User: The target here is the small ribosomal subunit protein bS16, from Bacteria, and the binder is a 75-residue miniprotein built of helices. These are the two chains.
Target sequence: MSVSIRLSRMGSNKNAFFRIVVLPTRSRRDGSALETLGYYRPDANPKQAVIDLSKAKQWLKKGAIVSSTVMRLLKMAEKSNTQGDGEVKVVFPSDKTKKAHKERLAAKKKG
Starting binder: SEEERNRVADALIDVLLIFYYDGDPEAAYEKFRKLLPGYTKEEAIDMMEEYVSAGKTMEFIDKFAEEALELMAQQ

A model of the two together, with the target as the first chain:
Amino acid sequence: MSVSIRLSRMGSNKNAFFRIVVLPTRSRRDGSALETLGYYRPDANPKQAVIDLSKAKQWLKKGAIVSSTVMRLLKMAEKSNTQGDGEVKVVFPSDKTKKAHKERLAAKKKG
Amino acid sequence: SEEERNRVADALIDVLLIFYYDGDPEAAYEKFRKLLPGYTKEEAIDMMEEYVSAGKTMEFIDKFAEEALELMAQQ
Repeated sequence: MSVSIRLSRMGSNKNAFFRIVVLPTRSRRDGSALETLGYYRPDANPKQAVIDLSKAKQWLKKGAIVSSTVMRLLKMAEKSNTQGDGEVKVVFPSDKTKKAHKERLAAKKKG
Repeated sequence: SEEERNRVADALIDVLLIFYYDGDPEAAYEKFRKLLPGYTKEEAIDMMEEYVSAGKTMEFIDKFAEEALELMAQQ
């Protein structure tokens, strides 16, 4: 069975987000997903991503075609939690990286 | 096509994950420029920062996916 794991855009234009879904590689875009592994809400405050690592890995072993983004989300989830089974909540950094970047730019300006 | 749009959107999501989660603007730019080579590093990084800080990540994805698809269609 050939399947794909990808992000599926959901929600309204003002409240869009992504589900992480397993779909047959052939057809049936508007059919039900074989499985939903999680979601990614990039505009949530705080940002939210949840993915079921064990189920995702099972599909990978079956030869699922996985997008680069889903693969990164899997790796991020693995780093964020050591439980291993079930849904893993990805812990996003605060605005720390953004603040550090601004501080570097400000320092160069004065320097 | 819808498949191309999905691939481009997926790549742009990954760009922003590299930018925001990894905290690596240079790596994010390297991936971004493969889709949209007409932007300088400074322009791309500034746009990523602006959209993410405003909570408009979906707008970033939609806008630049359209631009990338336009370029792909023109070859």
What kind of surface is the binder facing?

Expert: bS16 is a component of the small ribosomal subunit, and the chosen site is mixed. Target strand residues Arg6 to Arg9, Phe18 and Tyr40 form one part, and a target helix carrying Ser68, Thr69, Arg72, Leu73 and Met76 lies alongside. A loop from Phe92 to Lys96 leads into a second, basic helix with His101, Arg104 and Lys108. Another loop offers Pro42 and Asp43. So there are greasy patches ringed by many positive charges. The binder's helix 1 covers the strands and the first target helix, while its helix 4 reaches Pro42, Asp43 and Phe18. Everything below is computed, not measured: a structure prediction model supplied the complexes, and its confidence in each interface was used to infer what each sequence change does.

User: Start with L17W, in the middle of helix 1. True or false: it makes the binder a weaker binder of the target.

Expert: False; predicted binding barely shifts, and the starting design stays the incumbent. Leu17 rests against the target's Tyr40, Arg72, Leu73 and Met76. Trp17 gives up Tyr40 and reaches Phe92 instead. One greasy side chain replaces another, so the trade plausibly comes out even.

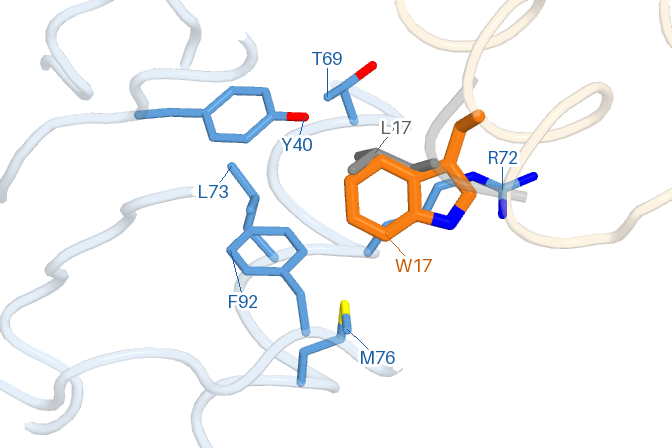
L17W in close-up, with the old side chain gray, the new one orange and target residues such as Tyr40, Arg72, Met76 and Phe92 in blue. Here and below, any dashes link polar atoms that lie close in one sampled model; the text goes by what most predictions agree on, which may be fewer bonds.

User: How would F19I/Y21R, two swaps near the end of helix 1, change the interaction with the target?

Expert: It would weaken it greatly, by prediction, so the incumbent is kept. Tyr21 sits against the target's Met76, Phe92 and Pro93, whereas Phe19 only grazes Thr97. With both swapped, the model no longer settles on a reliable placement, so there are no new contacts to read. Putting a charged arginine where an aromatic ring met greasy residues may be the problem, but the pair can't be separated here.

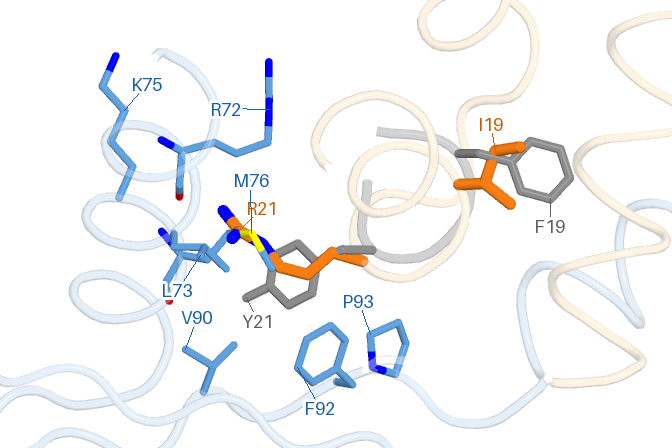
F19I/Y21R laid onto the earlier design's pose, near target residues Met76, Phe92 and Pro93.

User: Classify the effect of T57R, at the start of helix 4, on binding to the target: increased, decreased or unchanged?

Expert: Increased, according to the prediction, and this variant becomes the incumbent. Thr57 touches the target's Pro42 and hydrogen-bonds to Asp43 through both its side chain and its backbone. Arg57 keeps Pro42 and the backbone bond, and adds a salt bridge with Asp43. It also lies near the like-charged Lys98. The likely gain is a positive charge meeting a negative one.

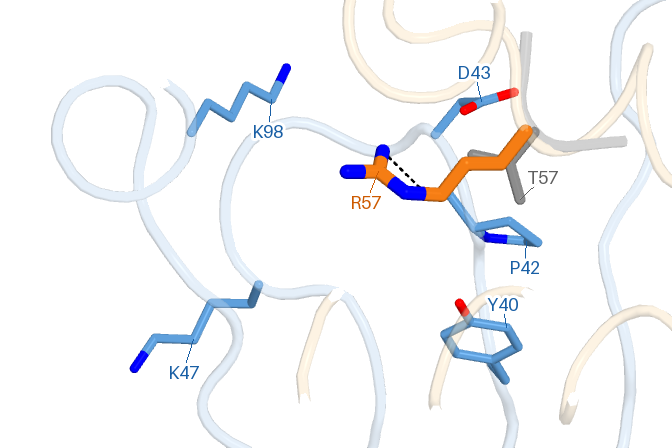
T57R in close-up, with target residues Pro42, Asp43, Lys47 and Lys98.

User: Does Y21P, in helix 1, strengthen or weaken the complex with the target?

Expert: Weakens it, and by a wide margin in the prediction; the incumbent remains. Tyr21 lies against the target's Met76 and Pro93. With Pro21 the predicted complex loses its dependable arrangement altogether. Proline tends to disrupt helices and also removes the aromatic ring, so either effect could be responsible.

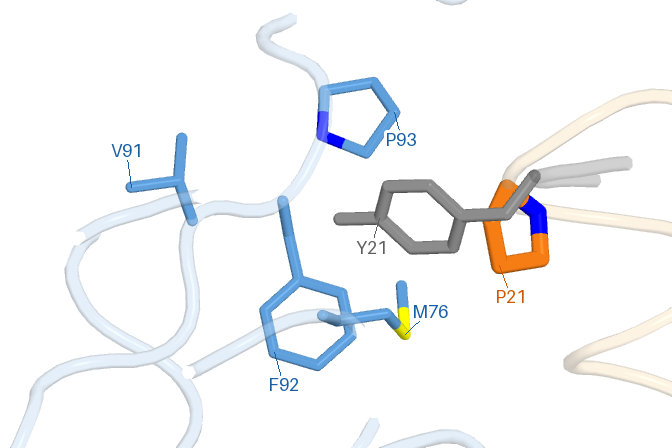
Y21P laid onto the earlier design's pose, near target residues Met76, Phe92 and Pro93.

User: Is the E49H variant, changed in helix 3, predicted to bind the target more strongly?

Expert: No, it appears to bind far more weakly, and the incumbent stays. Glu49 sits beside the target's Lys102, on the basic helix. With His49 the model finds no trustworthy pose. Losing a negative charge that faces a positive surface is a reasonable suspect, though so large a drop from one edge contact isn't fully explained.

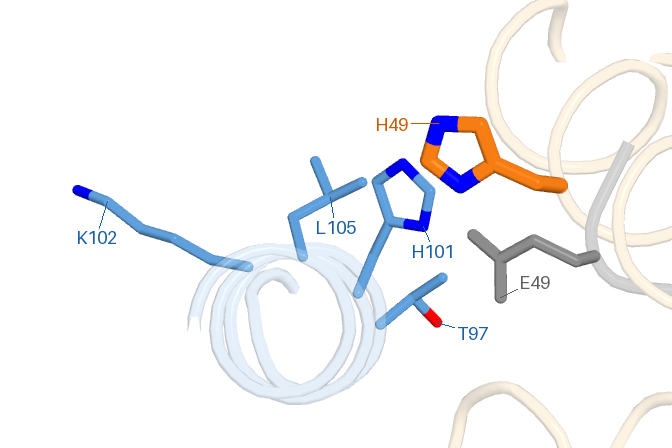
E49H in close-up, with target residues His101, Lys102 and Leu105.

User: Could N6D, near the start of helix 1, give the binder a tighter hold on the target?

Expert: No, the predicted hold stays similar, so the incumbent is unchanged. Asn6 touches the target's Ser8, and its side chain hydrogen-bonds to the backbone of Arg9. Asp6 keeps both contacts and adds a hydrogen bond to Ser8. The two side chains are nearly the same size and both are polar, which fits a small effect.

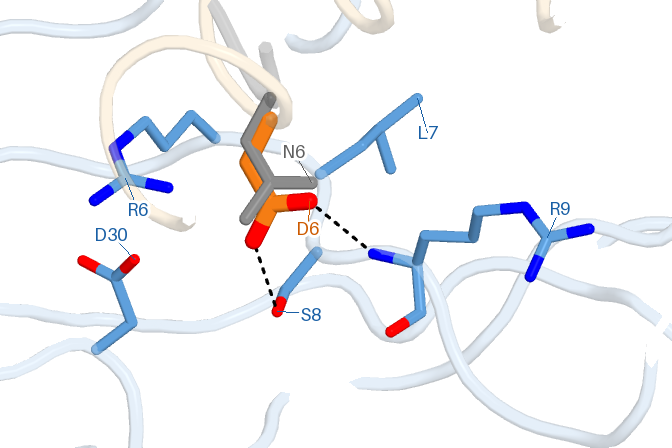
N6D in close-up, with target residues Arg6, Ser8 and Arg9.

User: True or false: A9F/I45Y, one swap in helix 1 and one in helix 3, makes the binder a stronger binder of the target.

Expert: False; it is predicted to become a weaker one, and the incumbent holds its place. Ala9 rests on the target's Phe18, but Phe9 has no lasting contact with the target. Tyr45 does gain His101, where Ile45 touched nothing steadily. The whole pose shifts, and Asn6 loses its bond to the backbone of Arg9. Phenylalanine may be too bulky for the space at position 9, although the two swaps aren't tested apart.

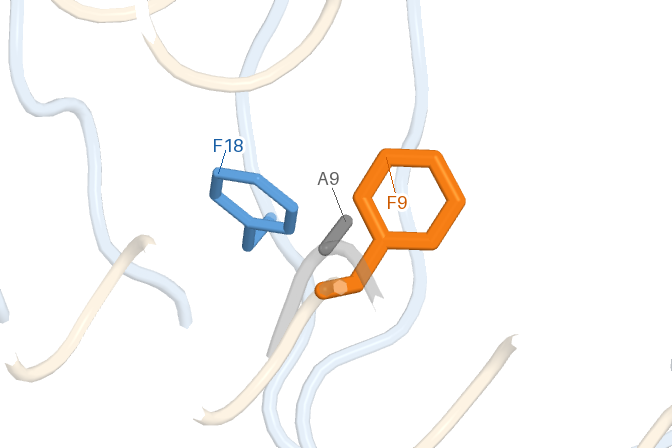
The A9F swap in close-up, with target residue Phe18.

User: How would N6D/Y20S, both in helix 1, change the interaction with the target?

Expert: It would strengthen it, by prediction, and the double variant becomes the incumbent. Tyr20 lies against the target's Pro93 and Lys98. Ser20 instead hydrogen-bonds to Thr97, and its backbone pairs with that of Lys96. Nearby, the binder's Phe19 now touches Thr97, and Glu49 hydrogen-bonds to His101. Asp6 makes only faint contact this time. Since N6D alone changed little, Y20S is the likelier source of the gain, perhaps because a small polar residue suits this loop, but the two may also work together.

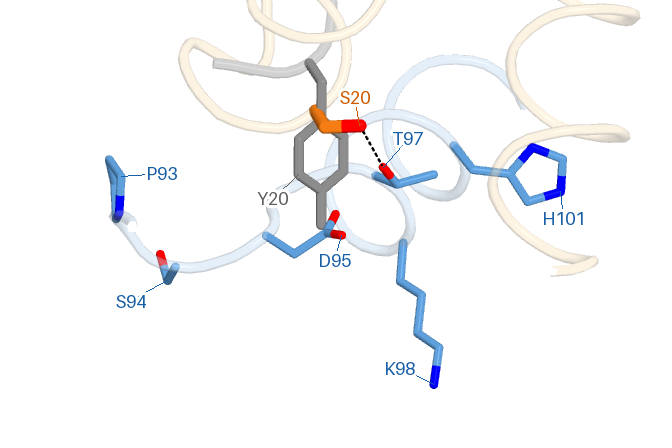
The Y20S swap in close-up, with target residues Pro93, Thr97, Lys98 and His101.

User: Classify the effect of D10Y/R57N, in helices 1 and 4, on binding to the target: increased, decreased or unchanged?

Expert: Decreased, in the prediction, so the incumbent stays. Asp10 hydrogen-bonds to the target's Ser67 and Thr69 and to the backbone of Leu7. Tyr10 keeps the Leu7 bond but only rests against Ser67 and Thr69. Arg57, which in this incumbent forms its salt bridge with Asp95, gives way to Asn57, which hydrogen-bonds to Asp43. Lost polar and charged contacts may both matter, and their shares can't be told apart.

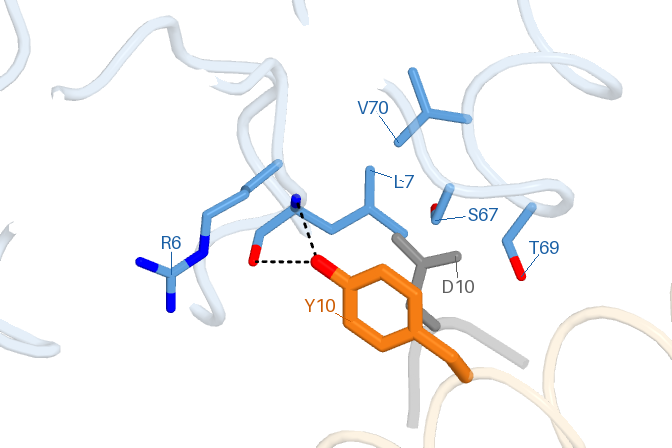
The D10Y swap in close-up, with target residues Leu7, Ser67 and Thr69.

User: Does R7I, near the start of helix 1, strengthen or weaken the complex with the target?

Expert: Strengthens it, the model predicts, and this variant takes over as the incumbent. Arg7 hydrogen-bonds to the backbone of the target's Thr25 but sits close to the target's Arg6, another positive charge. Ile7 gives up that bond and rests against Arg6 instead. Relief from the repulsion between like charges probably outweighs the lost hydrogen bond.

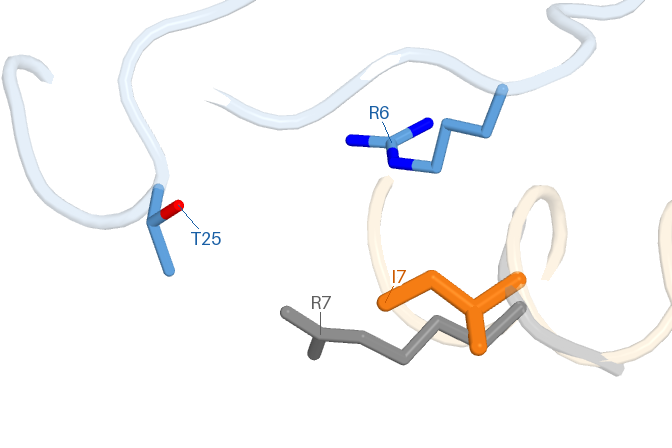
R7I in close-up, with target residues Arg6 and Thr25.

User: Is the E50K/S53E variant, with two swaps in helix 3, predicted to bind the target more strongly?

Expert: No, it appears comparable, and the incumbent remains. Position 50 has no steady target contact with either glutamate or lysine. Ser53 just reaches the target's Thr97, and Glu53 rests against it more firmly. These are edge positions, so a small net effect is unsurprising.

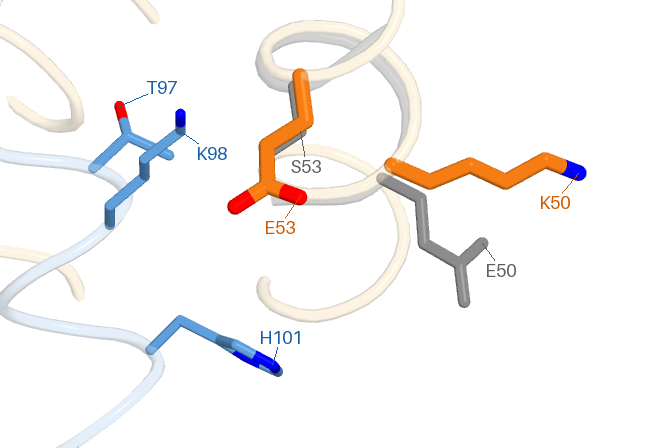
E50K/S53E in close-up, with target residues Thr97, Lys98 and His101.

User: Could G55R, in the loop before helix 4, give the binder a tighter hold on the target?

Expert: No, a much looser hold is predicted, and the incumbent is kept. Gly55 comes only just within reach of the target's Asp43. An arginine there might seem well placed to meet that negative charge, yet the model loses any dependable pose. Glycine is the smallest and most flexible residue, so this tight loop may have no room for a long side chain.

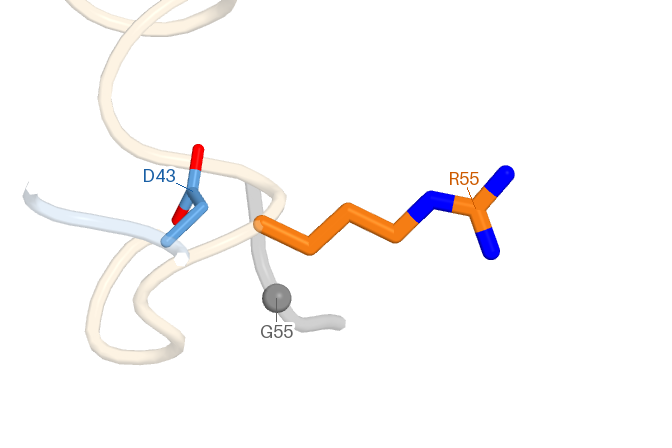
G55R laid onto the earlier design's pose, near target residue Asp43.

User: True or false: D46E, in helix 3, makes the binder a weaker binder of the target.

Expert: False; its predicted binding barely shifts, and the incumbent stays. Asp46 forms salt bridges with the target's Arg104 and Lys108, while Glu46 shows no steady contact. That loss would suggest a cost, so the contacts don't explain the result. The negative charge is at least retained near a basic helix.

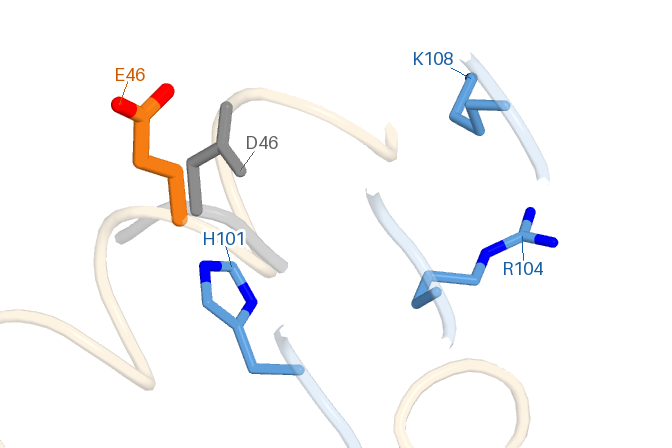
D46E in close-up, with target residues His101, Arg104 and Lys108.

User: How would A9M/M58N, in helices 1 and 4, change the interaction with the target?

Expert: It likely wouldn't change it, by prediction, so the incumbent carries on. Met9 keeps Ala9's contact with the target's Phe18 and adds Arg9. Met58 touches Ala16, Phe18 and Pro42; Asn58 drops Phe18 but hydrogen-bonds to Asp43 and to the backbone of Ala16. Greasy contact is exchanged for polar contact at position 58, and the sum looks balanced. Either swap could be masking the other.

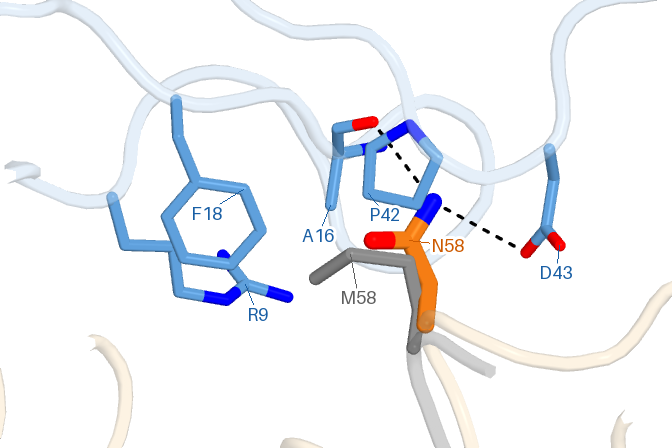
The M58N swap in close-up, with target residues Ala16, Phe18, Pro42 and Asp43.

User: Classify the effect of I13A, in helix 1, on binding to the target: increased, decreased or unchanged?

Expert: Unchanged, as far as the prediction can tell, and the incumbent stays. Ile13 reaches the target's Leu7, Phe18, Tyr40 and Thr69, while the much smaller Ala13 keeps only Phe18. Such a loss would normally be expected to cost something. Neighbors Asp14 and Met58 each pick up a contact, which may compensate in part.

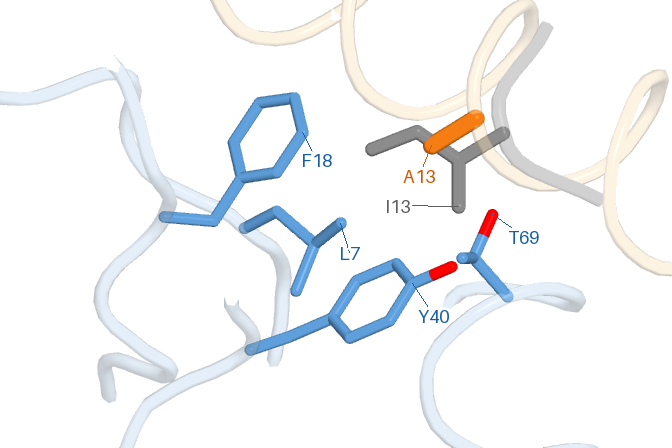
I13A in close-up, with target residues Leu7, Phe18, Tyr40 and Thr69.

User: Does A27E, in helix 2, strengthen or weaken the complex with the target?

Expert: Does neither, in the prediction, and the incumbent is unchanged. Neither Ala27 nor Glu27 has a steady contact with the target. A swap this far from the interface has little direct way to alter it.

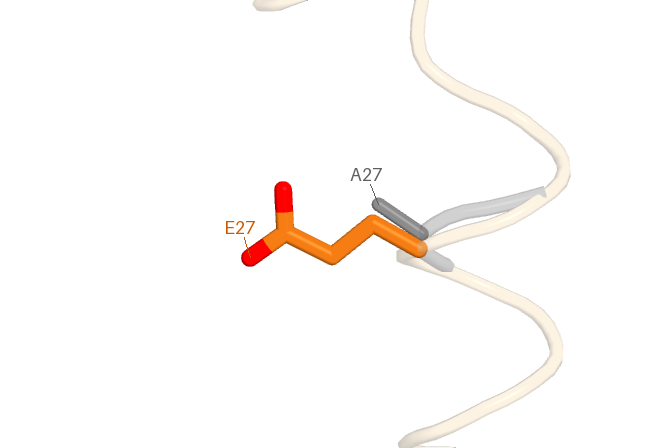
A27E in close-up, with no target residue near enough to be drawn.

User: Is the L17I variant, back in the middle of helix 1, predicted to bind the target more strongly?

Expert: No, it appears comparable, so the incumbent stands. Leu17 lies against the target's Tyr40, Arg72 and Leu73, and Ile17 keeps only Arg72. As with L17W, the side chain stays greasy, and the prediction seems tolerant of its exact shape.

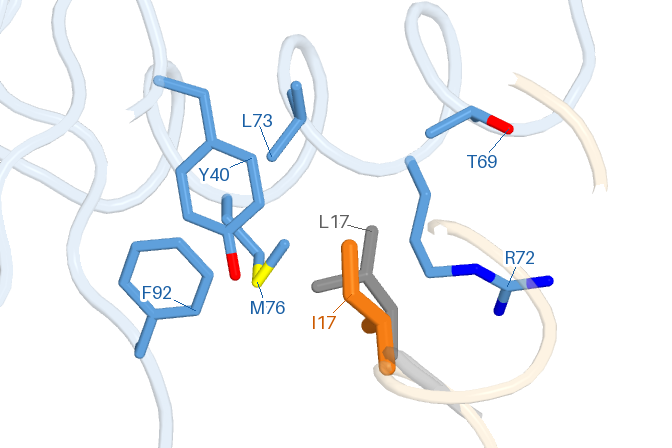
L17I in close-up, with target residues Tyr40, Arg72, Leu73 and Met76.

User: Could A9M/E50K, in helices 1 and 3, give the binder a tighter hold on the target?

Expert: No, a looser hold is predicted, and the incumbent is retained. Met9 again touches the target's Arg9 and Phe18, and position 50 has no steady contact before or after. The contacts don't explain the drop. Each swap also appears in a different pair that changes little, so neither can be blamed alone.

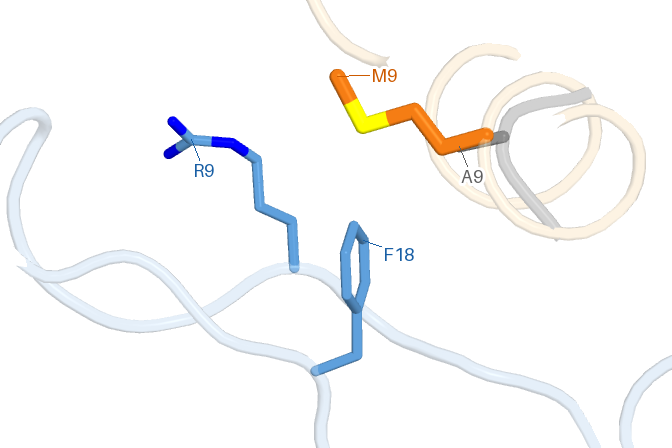
The A9M swap in close-up, with target residues Arg9 and Phe18.

User: Which design is the best overall, then?

Expert: The one carrying T57R, N6D, Y20S and R7I. It is predicted to bind far more strongly than the starting design, though whether it really binds is unknown.
Best design: SEEERDIVADALIDVLLIFSYDGDPEAAYEKFRKLLPGYTKEEAIDMMEEYVSAGKRMEFIDKFAEEALELMAQQ

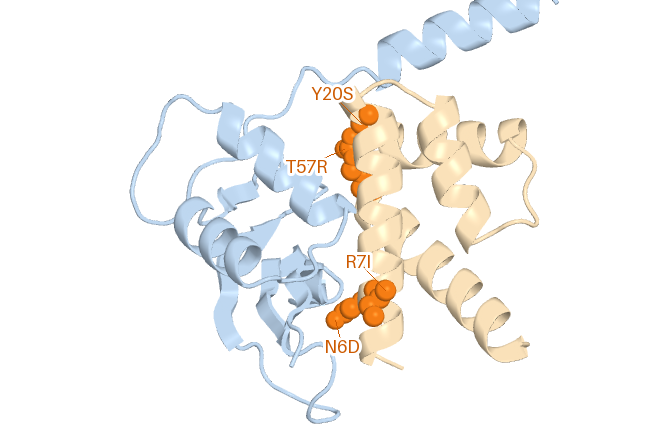
The whole final complex, with the target pale blue, the binder pale orange and the side chains that differ from the start as orange spheres.

User: What does this target want from a binder?

Expert: The predictions favor a helix 1 that combines greasy and acidic side chains. Ile13 and Leu17 cover the target's Leu7, Phe18, Tyr40 and Leu73, though both positions tolerate change. Asp10 hydrogen-bonds to Ser67 and Thr69, and Asp14 and Asp22 pair with Arg72. Tyr21 deserves to stay aromatic beside Phe92 and Pro93: both variants that replace it collapse, although one also changes Phe19 and the other introduces a proline.

Charge should complement the surface. Acids suit the target's basic groups, as with Asp62 at Arg9 and with Glu42 and Asp46 at the basic helix, and Glu49 is best left alone. Arginine at position 57 suits the acidic Asp43 and Asp95. At position 7, a greasy residue is favored over a positive charge beside Arg6. A small polar residue at position 20 probably suits the loop around Lys96 and Thr97, with the caveat that it arrived together with N6D.

What to avoid is a bulky residue in place of Gly55, a proline within helix 1 and, more tentatively, phenylalanine at position 9. Contact counts alone are a poor guide: I13A and D46E lose contacts at little predicted cost, while A9M/E50K declines with no visible reason.